The target was an Hpt domain-containing protein from Flavobacterium sp., or possibly one domain of it: MEELPNLDYFNQIADGDETIVNTLISILKSEFPQQIESYNQNILEANYIEAAEAVHKLKHKVGLLGLEKGHNVANDYEHCLREHNLQNKNEFEAILKNITNFIQKL

The starting design was a 75-residue minibinder: SFFFASLSPEDRARFRRALRPPASSSLADIAARLDGVEVEEEEDDTEEEKEEKERQKRRLRGAIREMRAILRLLQ

Here is the predicted structure of the unmutated complex.
């Protein structure tokens, strides 16, 4: 089954409470772009250890949005970056674009 | 299964209030407000009422711990 970003986990922990879900979404909308910018800057500057740290934070958000396979891609990419290896870069960045588009529609 | 779902209506309201910050609130401010959420005790509570309030406190503390963990992942 193709996985898509979703709010199932947020709705689960909030028991459908719209106020709690909206608070979590607001935090995500604030934090996610900052961490993407940190990732992009570090990749541009070839600071791969720092890029891996940004990926570490981003992978948690990937997981919170229900992307189980995406979390594994991010986890593998994080380890690759710590070894100065860019394997999985394009797949990871496609996940970030999907999440960015999803968040904008919320 | 979900700690928030197990809360009394009063505890859910307190929990919502702690989480309902304006956009300017930091994650640290939200976490601090969560730590301040408590079940109120009354002087004339019976032993059964005290036992129920202890159960409520445990559920509330669980919900706070779980939410703090989620907020940390969003940081």
């Amino acid at each position: 089954m193709e996985e898509l970003p979703n709010l199932d986990y947020f709705n689960q922990i909030a028991d459908g409470d719209e106020t709690i879900v909206n608070t979590l979404i607001s935090i995500l909308k604030s934090e996610f772009p900052q961490q993407i910018e940190s990732y992009n800057q570090n990749i541009l500057e070839a600071n791969y250890i720092e890029a891996a740290e940004a990926v570490h934070k981003l992978k948690h958000k990937v997981g919170l949005l229900g992307l189980e396979k995406g979390h594994n891609v991010a986890n593998d990419y994080e380890h690759c970056l710590r070894e100065h290896n860019l394997q999985n870069k394009n797949e990871f960045e496609a996940i970030l674009k999907n999440i960015t588009n999803f968040i904008q529609k919320l | 299964s979900f700690f928030f779902a197990s809360l009394s209506p009063e505890d859910r309201a307190r929990f919502r209030r702690a989480l309902r910050p304006p956009a300017s609130s930091s994650l640290a401010d939200i976490a601090a407000r969560l730590d301040g959420v408590e079940v109120e005790e009354e002087e004339d509570d019976t032993e059964e009422e005290k036992e129920e309030k202890e159960r409520q406190k445990r559920r509330l503390r669980g919900a706070i711990r779980e939410m703090r963990a989620i907020l940390r992942l969003l940081q």

The site was largely helical. The binder's N-terminal loop and helix 1 covered target Ile20 and formed salt bridges with the target's loop residues Asp15 and Asp17. Helix 2 lay against target Ile27 and Glu31, and helix 3 met a mostly nonpolar target surface that included Tyr9, Ile13, Leu28, His60 and Leu64.

All structures and effects on binding were computed rather than measured. Each mutant was compared with its parent, the best design up to that point, and replaced it only if predicted to be better.

The first mutation was p.Arg20Glu, which raised the predicted affinity relative to the starting design. Binder residue 20, in the loop after helix 1, rested against target Thr19 before and after, so the contacts did not explain the benefit of reversing its charge. Glu20 was carried forward.

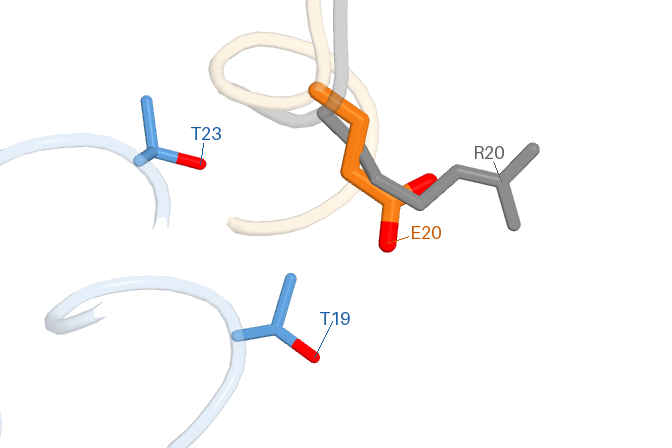
Mutation p.Arg20Glu beside target Thr19 and Thr23, with the old side chain in gray, the new one in orange and target residues in blue. In every panel, a dashed line is a polar contact in that particular model; the text follows the consensus of the predictions, so the two can differ.

The p.Phe4Tyr, p.Arg12Glu mutant was predicted to bind less tightly than the parent and was discarded. In the parent, binder Phe4 lay across target Ala14, Asp15, Asp17 and Ile20, while Arg12 of helix 1 formed a salt bridge with target Asp15. The mutant could not be placed reliably. Facing an aspartate with another negative charge was a plausible cause, although neither mutation was isolated.

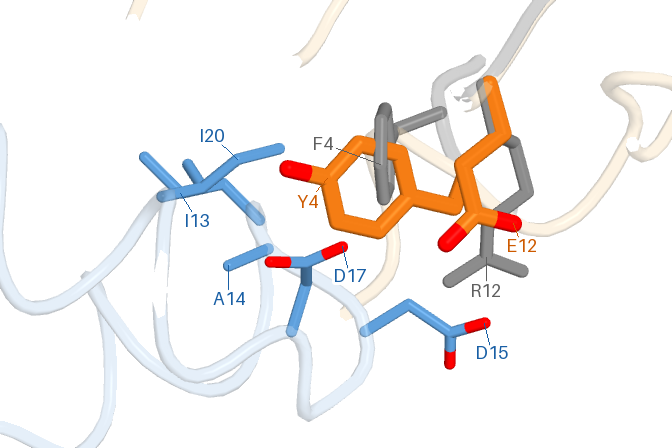
Mutations p.Phe4Tyr and p.Arg12Glu laid onto the parent's pose, with target Ile13, Ala14, Asp15, Asp17 and Ile20.

Once p.Arg12His and p.Leu73Met were introduced, modelled binding became weaker, and the parent was retained. Binder residue 12 exchanged its salt bridge to target Asp15 for packing and a hydrogen bond with target Asp17. Met73 in helix 3 kept leucine's contacts with target His60 and Leu64, and binder Phe3 and Phe4 reached target Ile13. A mostly neutral histidine may have been a poor substitute for arginine, but the methionine could also have contributed.

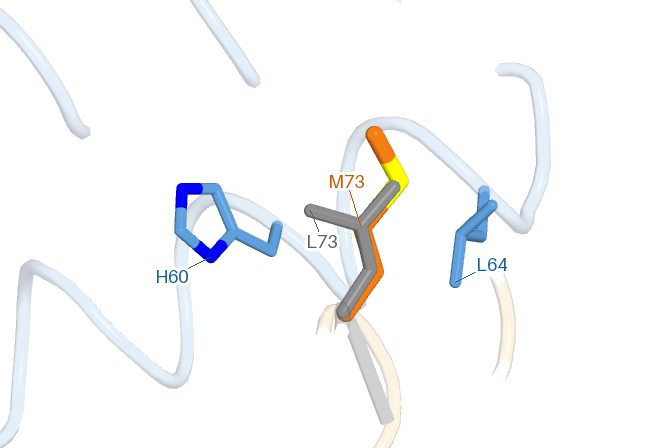
Mutation p.Leu73Met with target His60 and Leu64.

In silico, p.Leu27Phe with p.Leu73Gly lowered affinity sharply, and neither was kept. The parent's Leu27, in helix 2, had touched target Ile27 and Glu31, and its Leu73 had covered target His60 and Leu64. No dependable binding mode emerged for the mutant. Glycine removes the side chain and tends to destabilize helices, whereas phenylalanine demands more room, so either could have disturbed the fit.

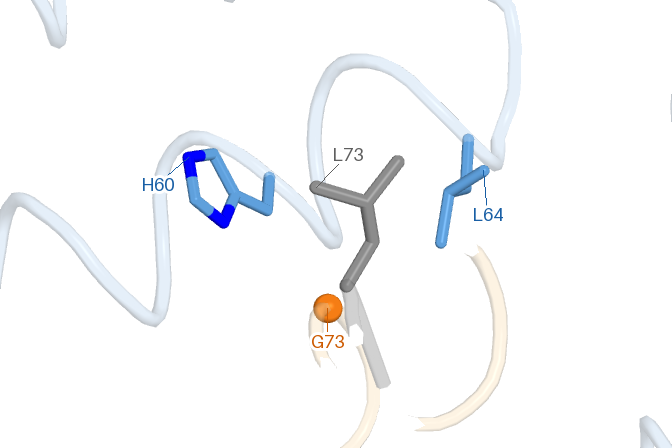
Mutation p.Leu73Gly with target His60 and Leu64.

The next change, p.Phe4Met with p.Leu71Phe, left the binder's predicted hold about the same. Binder Met4 kept target Ala14 and Ile20 but lost Asp15 and Asp17. In helix 3, Phe71 settled against target Ile27, which leucine had only grazed. Elsewhere, binder Phe3 gained target Ile13 and binder Leu27 lost target Glu31. These gains and losses may have cancelled, and the parent stood.

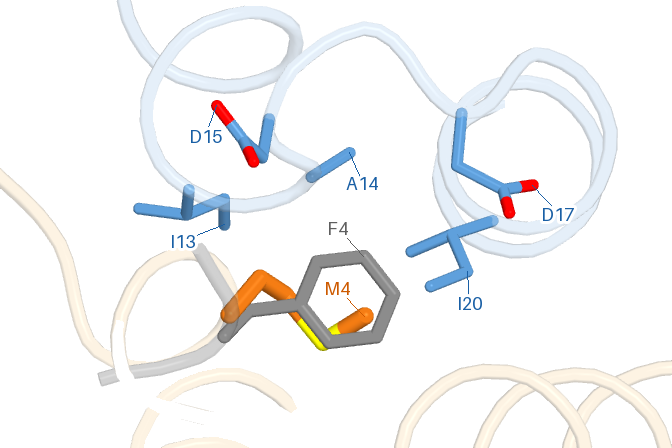
Mutation p.Phe4Met with target Ile13, Ala14, Asp15, Asp17 and Ile20.

With p.Arg16Tyr alone, predicted affinity fell far below that of the parent. Arg16 in helix 1 had formed a salt bridge with target Asp17 and leaned on target Thr19, whereas the mutant's position on the target was uncertain. Tyrosine has neither the charge nor the flexibility of arginine, suggesting that this ion pair was an important anchor. Arg16 was retained.

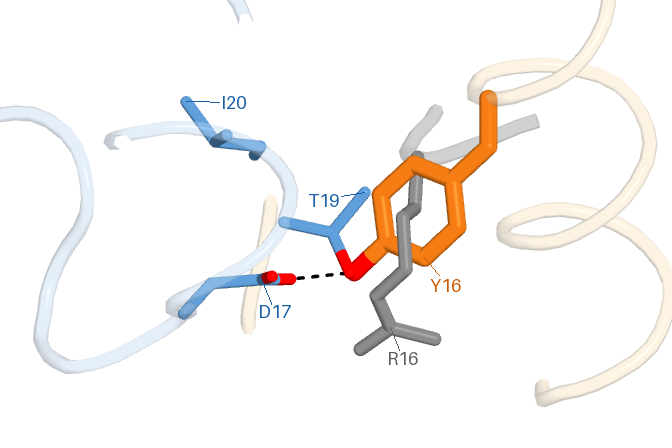
Mutation p.Arg16Tyr with target Asp17, Thr19 and Ile20.

The p.Phe4Tyr, p.Ile30Tyr mutant was predicted to bind more tightly and became the parent. Binder Tyr4 preserved the ring's contacts and added a hydrogen bond to target Asp17. In helix 2, the larger Tyr30 kept target Ile27 and extended to Thr23, while binder Phe2 came to rest on target Tyr9 and Ile13. Either tyrosine could have supplied the gain. Since Tyr4 was tolerated here, p.Arg12Glu became the likelier cause of the loss when those two were paired.

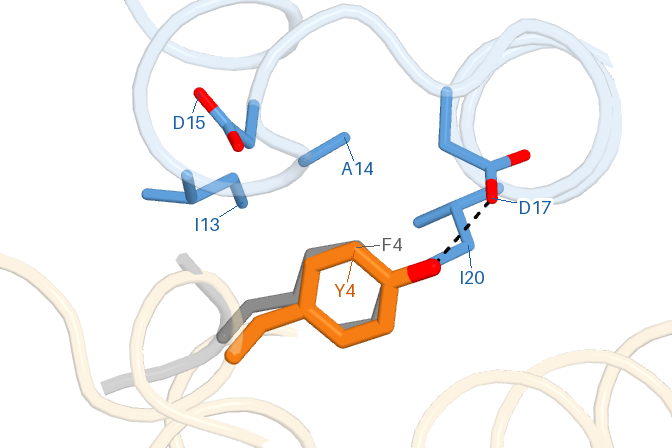
Mutation p.Phe4Tyr with target Ile13, Ala14, Asp15, Asp17 and Ile20.

After p.Leu27Pro, p.Thr46Glu and p.Ile70Leu were introduced, the design became a much weaker binder in the model and was set aside. In the parent, binder Leu27 touched target Ile27, Ile70 of helix 3 touched target Tyr9 and Ile13, and the binder's loop residue Thr46 had no stable contact. The mutant gave no trustworthy complex, so this result alone could not apportion the loss.

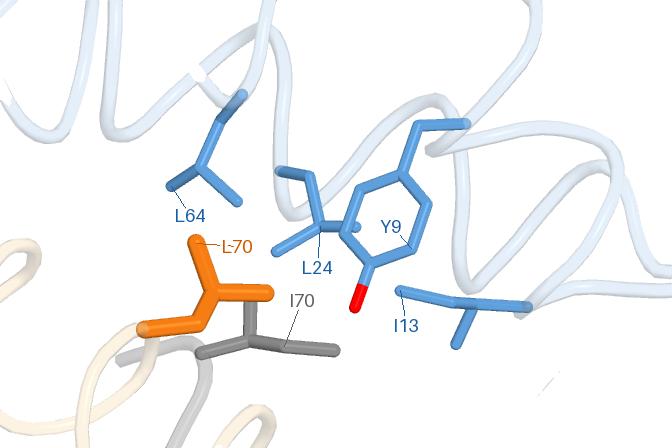
Mutation p.Ile70Leu with target Tyr9, Ile13, Leu24 and Leu64.

In silico, p.Leu27Pro and p.Ile70Leu by themselves raised affinity, and both were carried forward. Binder Pro27 contacted target Glu31 as well as Ile27. Binder Leu70 kept target Tyr9 and Ile13 and added Phe10, Leu24 and Leu64. Leucine matches isoleucine in size but branches farther from the backbone, which may have suited this hydrophobic surface, although its effect was not separated from the proline's. The preceding mutant differed only by p.Thr46Glu, implicating that mutation in its large loss.

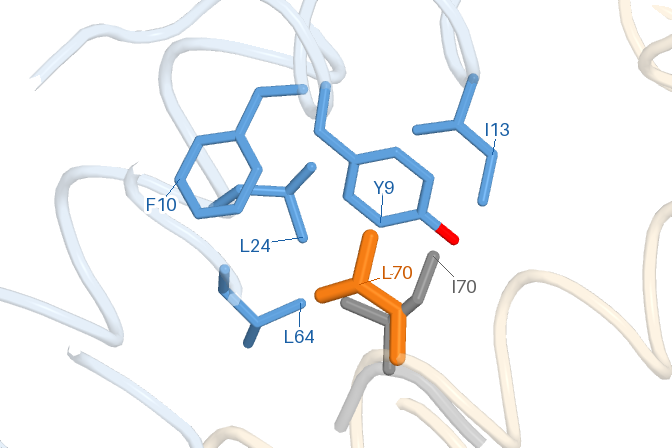
Mutation p.Ile70Leu with target Tyr9, Phe10, Ile13, Leu24 and Leu64.

The combination of p.Glu10Ala and p.Asp45Glu loosened the binder's predicted hold and was dropped. Neither binder position, 10 in helix 1 or 45 in a loop, touched the target consistently before or after. The contacts offered no explanation.

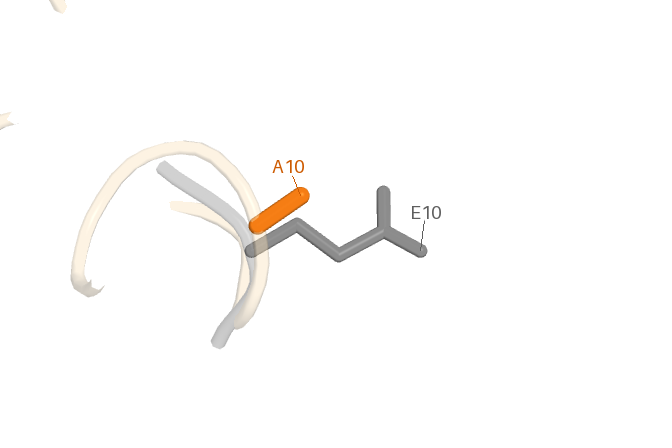
Mutation p.Glu10Ala, with no target residue near enough to draw.

Next came p.Arg12Lys, p.Pro22Val and p.Arg59Ala, which together raised predicted affinity and were all adopted. Binder Lys12 maintained the salt bridge to target Asp15, consistent with a preference for positive charge that glutamate and histidine had not met. Binder positions 22, in a loop, and 59, in helix 3, had no lasting contact in either form. The source of the improvement was therefore unclear.

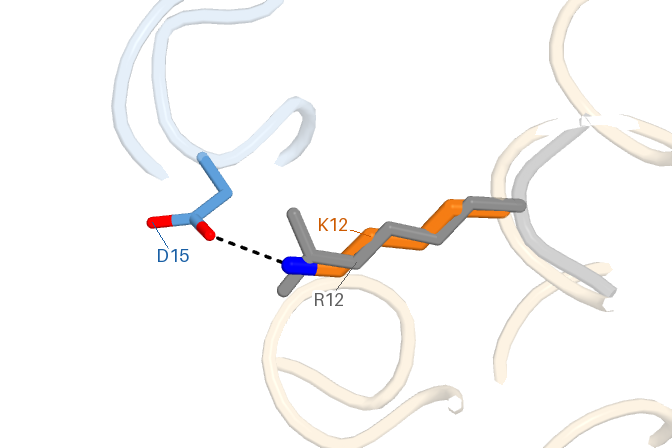
Mutation p.Arg12Lys with target Asp15.

The p.Phe15Met, p.Met67Leu, p.Leu73Tyr mutant was expected to bind less tightly than the parent and was not kept. In helix 1, Met15 lost the contact that phenylalanine had made with target Ile20. In helix 3, Met67 had lain against target Ile13 and Leu24, but Leu67 only brushed target Ile13 and Ile20. Binder Tyr73 still met target His60 and Leu64, and binder Leu74 gained target Leu24. Thinner hydrophobic packing at binder positions 15 and 67 was a plausible cause.

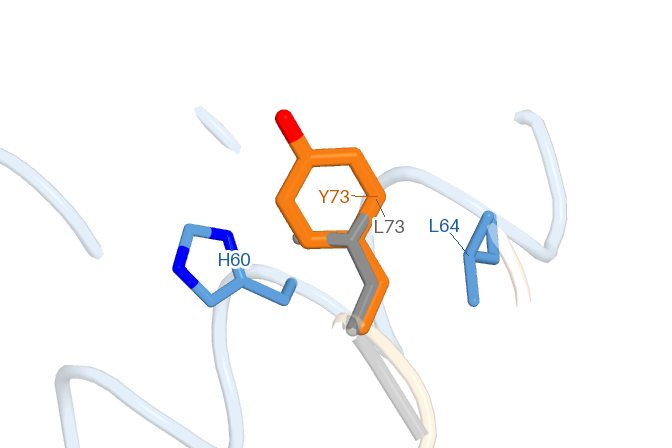
Mutation p.Leu73Tyr with target His60 and Leu64.

Once p.Glu20Arg, p.Tyr30Leu and p.Leu73Glu were introduced, computed binding weakened, and the parent stayed. Binder residue 20 lost its marginal contact with target Thr19 and Thr23, and binder Leu30 kept target Ile27 but no longer reached Thr23. Binder Glu73 retained its neighbours and formed a hydrogen bond to target His60, but put a charge beside the target's nonpolar Leu64. Any of the three could have contributed, including the reversal of the earlier gain at position 20.

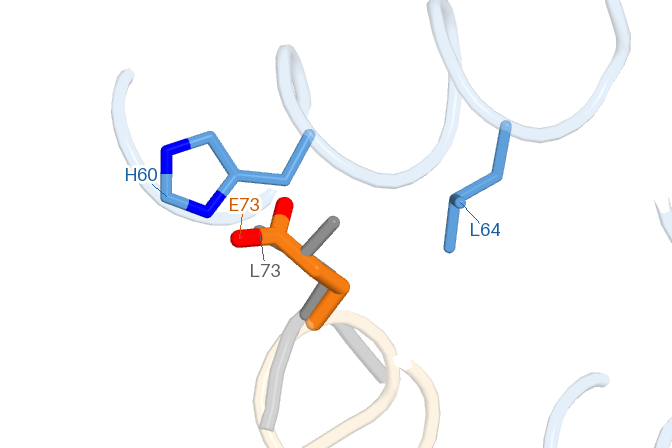
Mutation p.Leu73Glu with target His60 and Leu64.

In silico, p.Asp11Asn with p.Thr46Glu lowered affinity, and both were discarded. Binder residue 11, in helix 1, and loop residue 46 lacked persistent target contacts in parent and mutant alike. The interface did not account for the loss, although p.Thr46Glu had already been implicated once.

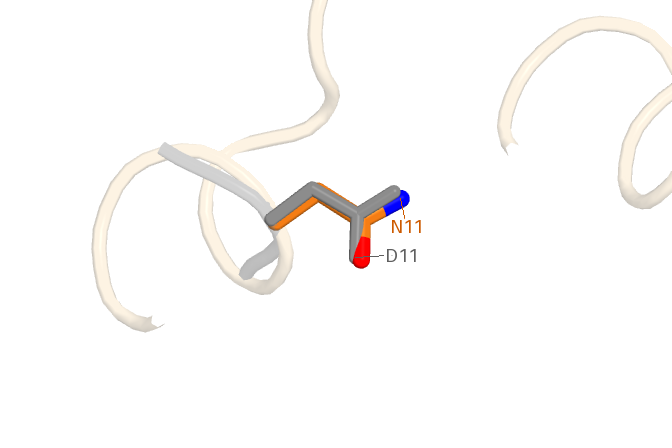
Mutation p.Asp11Asn, with no target residue near enough to draw.

Made alone, p.Thr46Glu also loosened the predicted hold, so binder Thr46 was retained. The mutation was thus unfavorable by itself, even though neither side chain engaged the target steadily. An effect on the loop's conformation or on repulsion within this acidic stretch of the binder was possible, but the contacts gave no evidence for either.

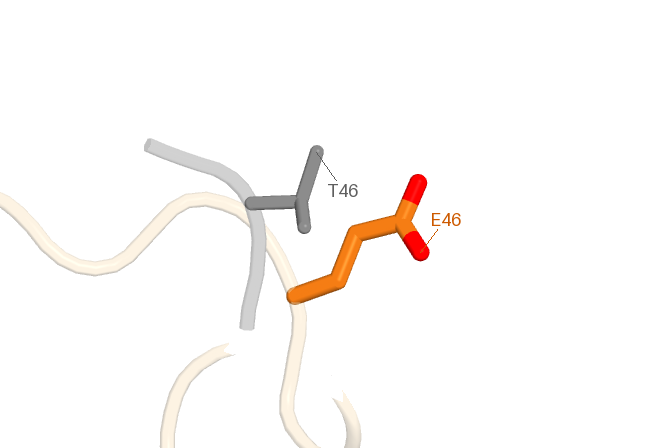
Mutation p.Thr46Glu, with no target residue near enough to draw.

With p.Arg14Ala, predicted affinity was neither appreciably raised nor lowered, and the parent was unchanged. Binder residue 14 had no regular target partner as arginine or alanine. The contrast with Arg16 in the same helix suggested that a positive charge mattered where it could pair with a target carboxylate.

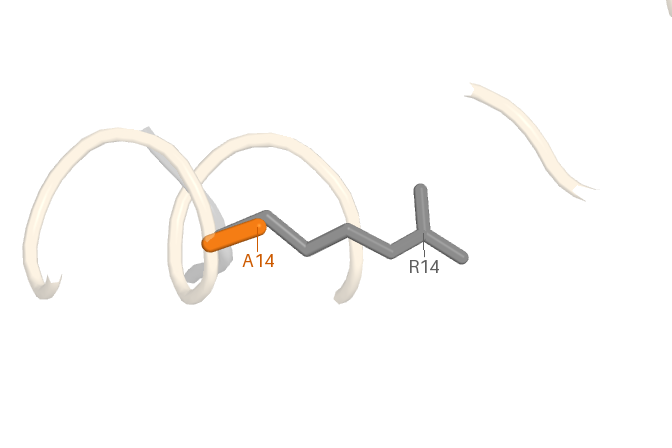
Mutation p.Arg14Ala, with no target residue near enough to draw.

The p.Phe2Ile, p.Lys57Arg, p.Leu73Ala mutant was predicted to bind less tightly and was rejected. Phe2, in the binder's N-terminal loop, had covered target Tyr9, Gln12 and Ile13, none of which isoleucine held. Binder Ala73 still touched target Leu64 but fell short of His60, while residue 57 in helix 3 made no sustained contact either way. The smaller side chains at positions 2 and 73 probably buried less of the target.

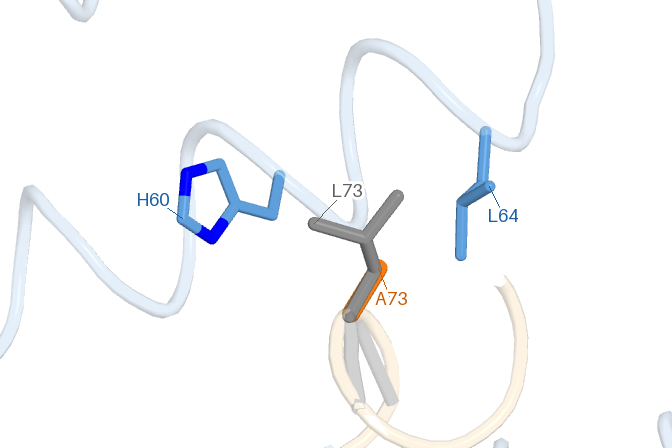
Mutation p.Leu73Ala with target His60 and Leu64.

In silico, p.Leu74Asp lowered affinity greatly, and the leucine was kept. Leu74, at the end of helix 3, had nestled against target Ile27, Leu28 and Leu64, whereas aspartate found no stable partner. The rest of the interface also shifted: binder Pro27 lost target Ile27 and Glu31, and binder Leu70 lost target Phe10. New packing of binder Leu19 on target Thr23 and binder Leu71 on target Leu24 did not compensate, nor did a backbone hydrogen bond between binder Leu70 and target His60. This aliphatic patch probably could not repay the cost of stripping water from a carboxylate.

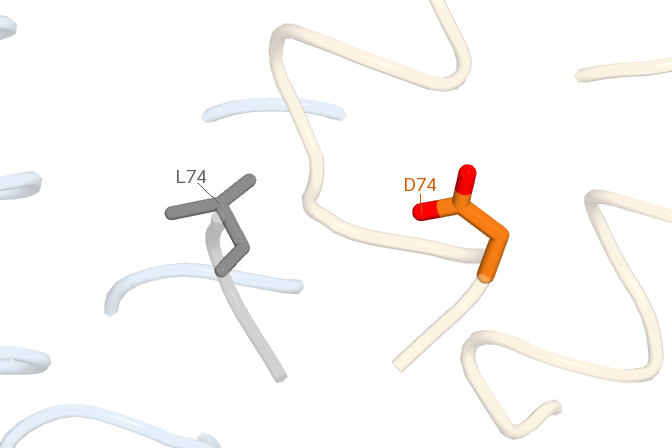
Mutation p.Leu74Asp, with the parent laid onto the mutant's pose and no target residue near enough to draw.

The pairing of p.Tyr4Phe and p.Leu73Ala loosened the modelled hold and was not adopted. Binder Phe4 kept the ring's packing but lost the hydrogen bond to target Asp17, and binder Ala73 again touched target Leu64 without reaching His60. Both losses could have mattered, and their shares were not resolved.

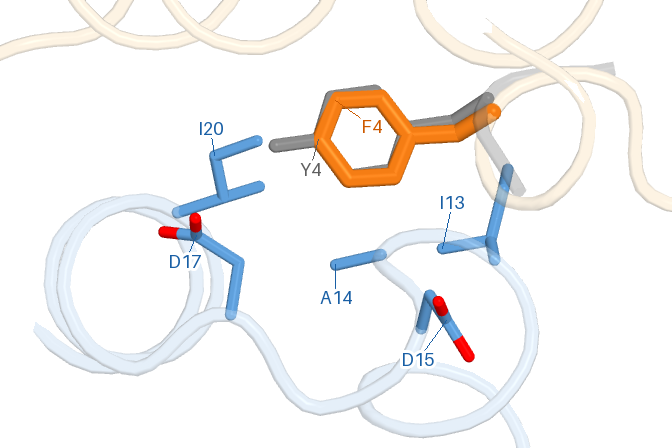
Mutation p.Tyr4Phe with target Ile13, Ala14, Asp15, Asp17 and Ile20.

The best design overall carried p.Phe4Tyr, p.Arg12Lys, p.Arg20Glu, p.Pro22Val, p.Leu27Pro, p.Ile30Tyr, p.Arg59Ala and p.Ile70Leu. It had a confidently modelled interface and was predicted to bind far better than the starting design.

Its sequence was: SFFYASLSPEDKARFRRALEPVASSSPADYAARLDGVEVEEEEDDTEEEKEEKERQKRALRGAIREMRALLRLLQ

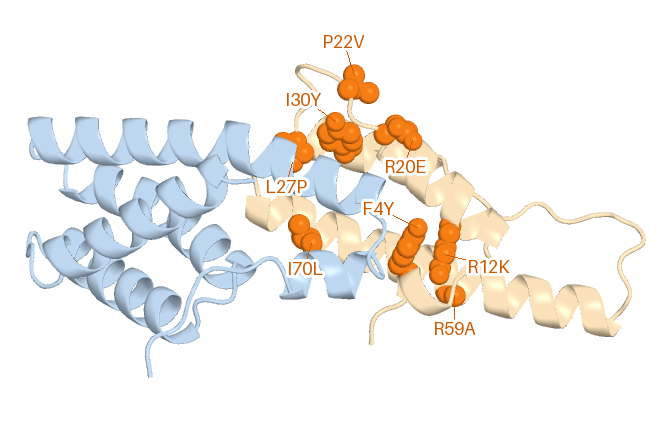
The final complex, with the target in pale blue, the binder in pale orange and side chains that differ from the start as orange spheres.

Taken together, the predictions favored a binder that met the target's acidic loop with positive charges and its helical face with hydrophobic side chains. At the loop, they favored lysine or arginine at binder position 12 for target Asp15, arginine at 16 for target Asp17, and tyrosine at 4 for both packing and hydrogen bonding. On the helical face, they favored binder Leu74 against target Ile27, Leu28 and Leu64, supported by binder Leu70, Leu73, Met67 and Pro27 and by the binder's aromatic Phe2, Phe15 and Tyr30. Single mutations supported binder Arg16, Glu20, Thr46 and Leu74 directly, while the other preferences rested on combined changes.

The predictions most clearly disfavored aspartate at binder position 74 and tyrosine in place of Arg16. Mutants that gave up the positive charge at position 12 or replaced Leu73 also fared worse, always alongside other mutations. Glutamate at binder position 46 was disfavored as well, so a lack of target contacts did not make a position free to vary.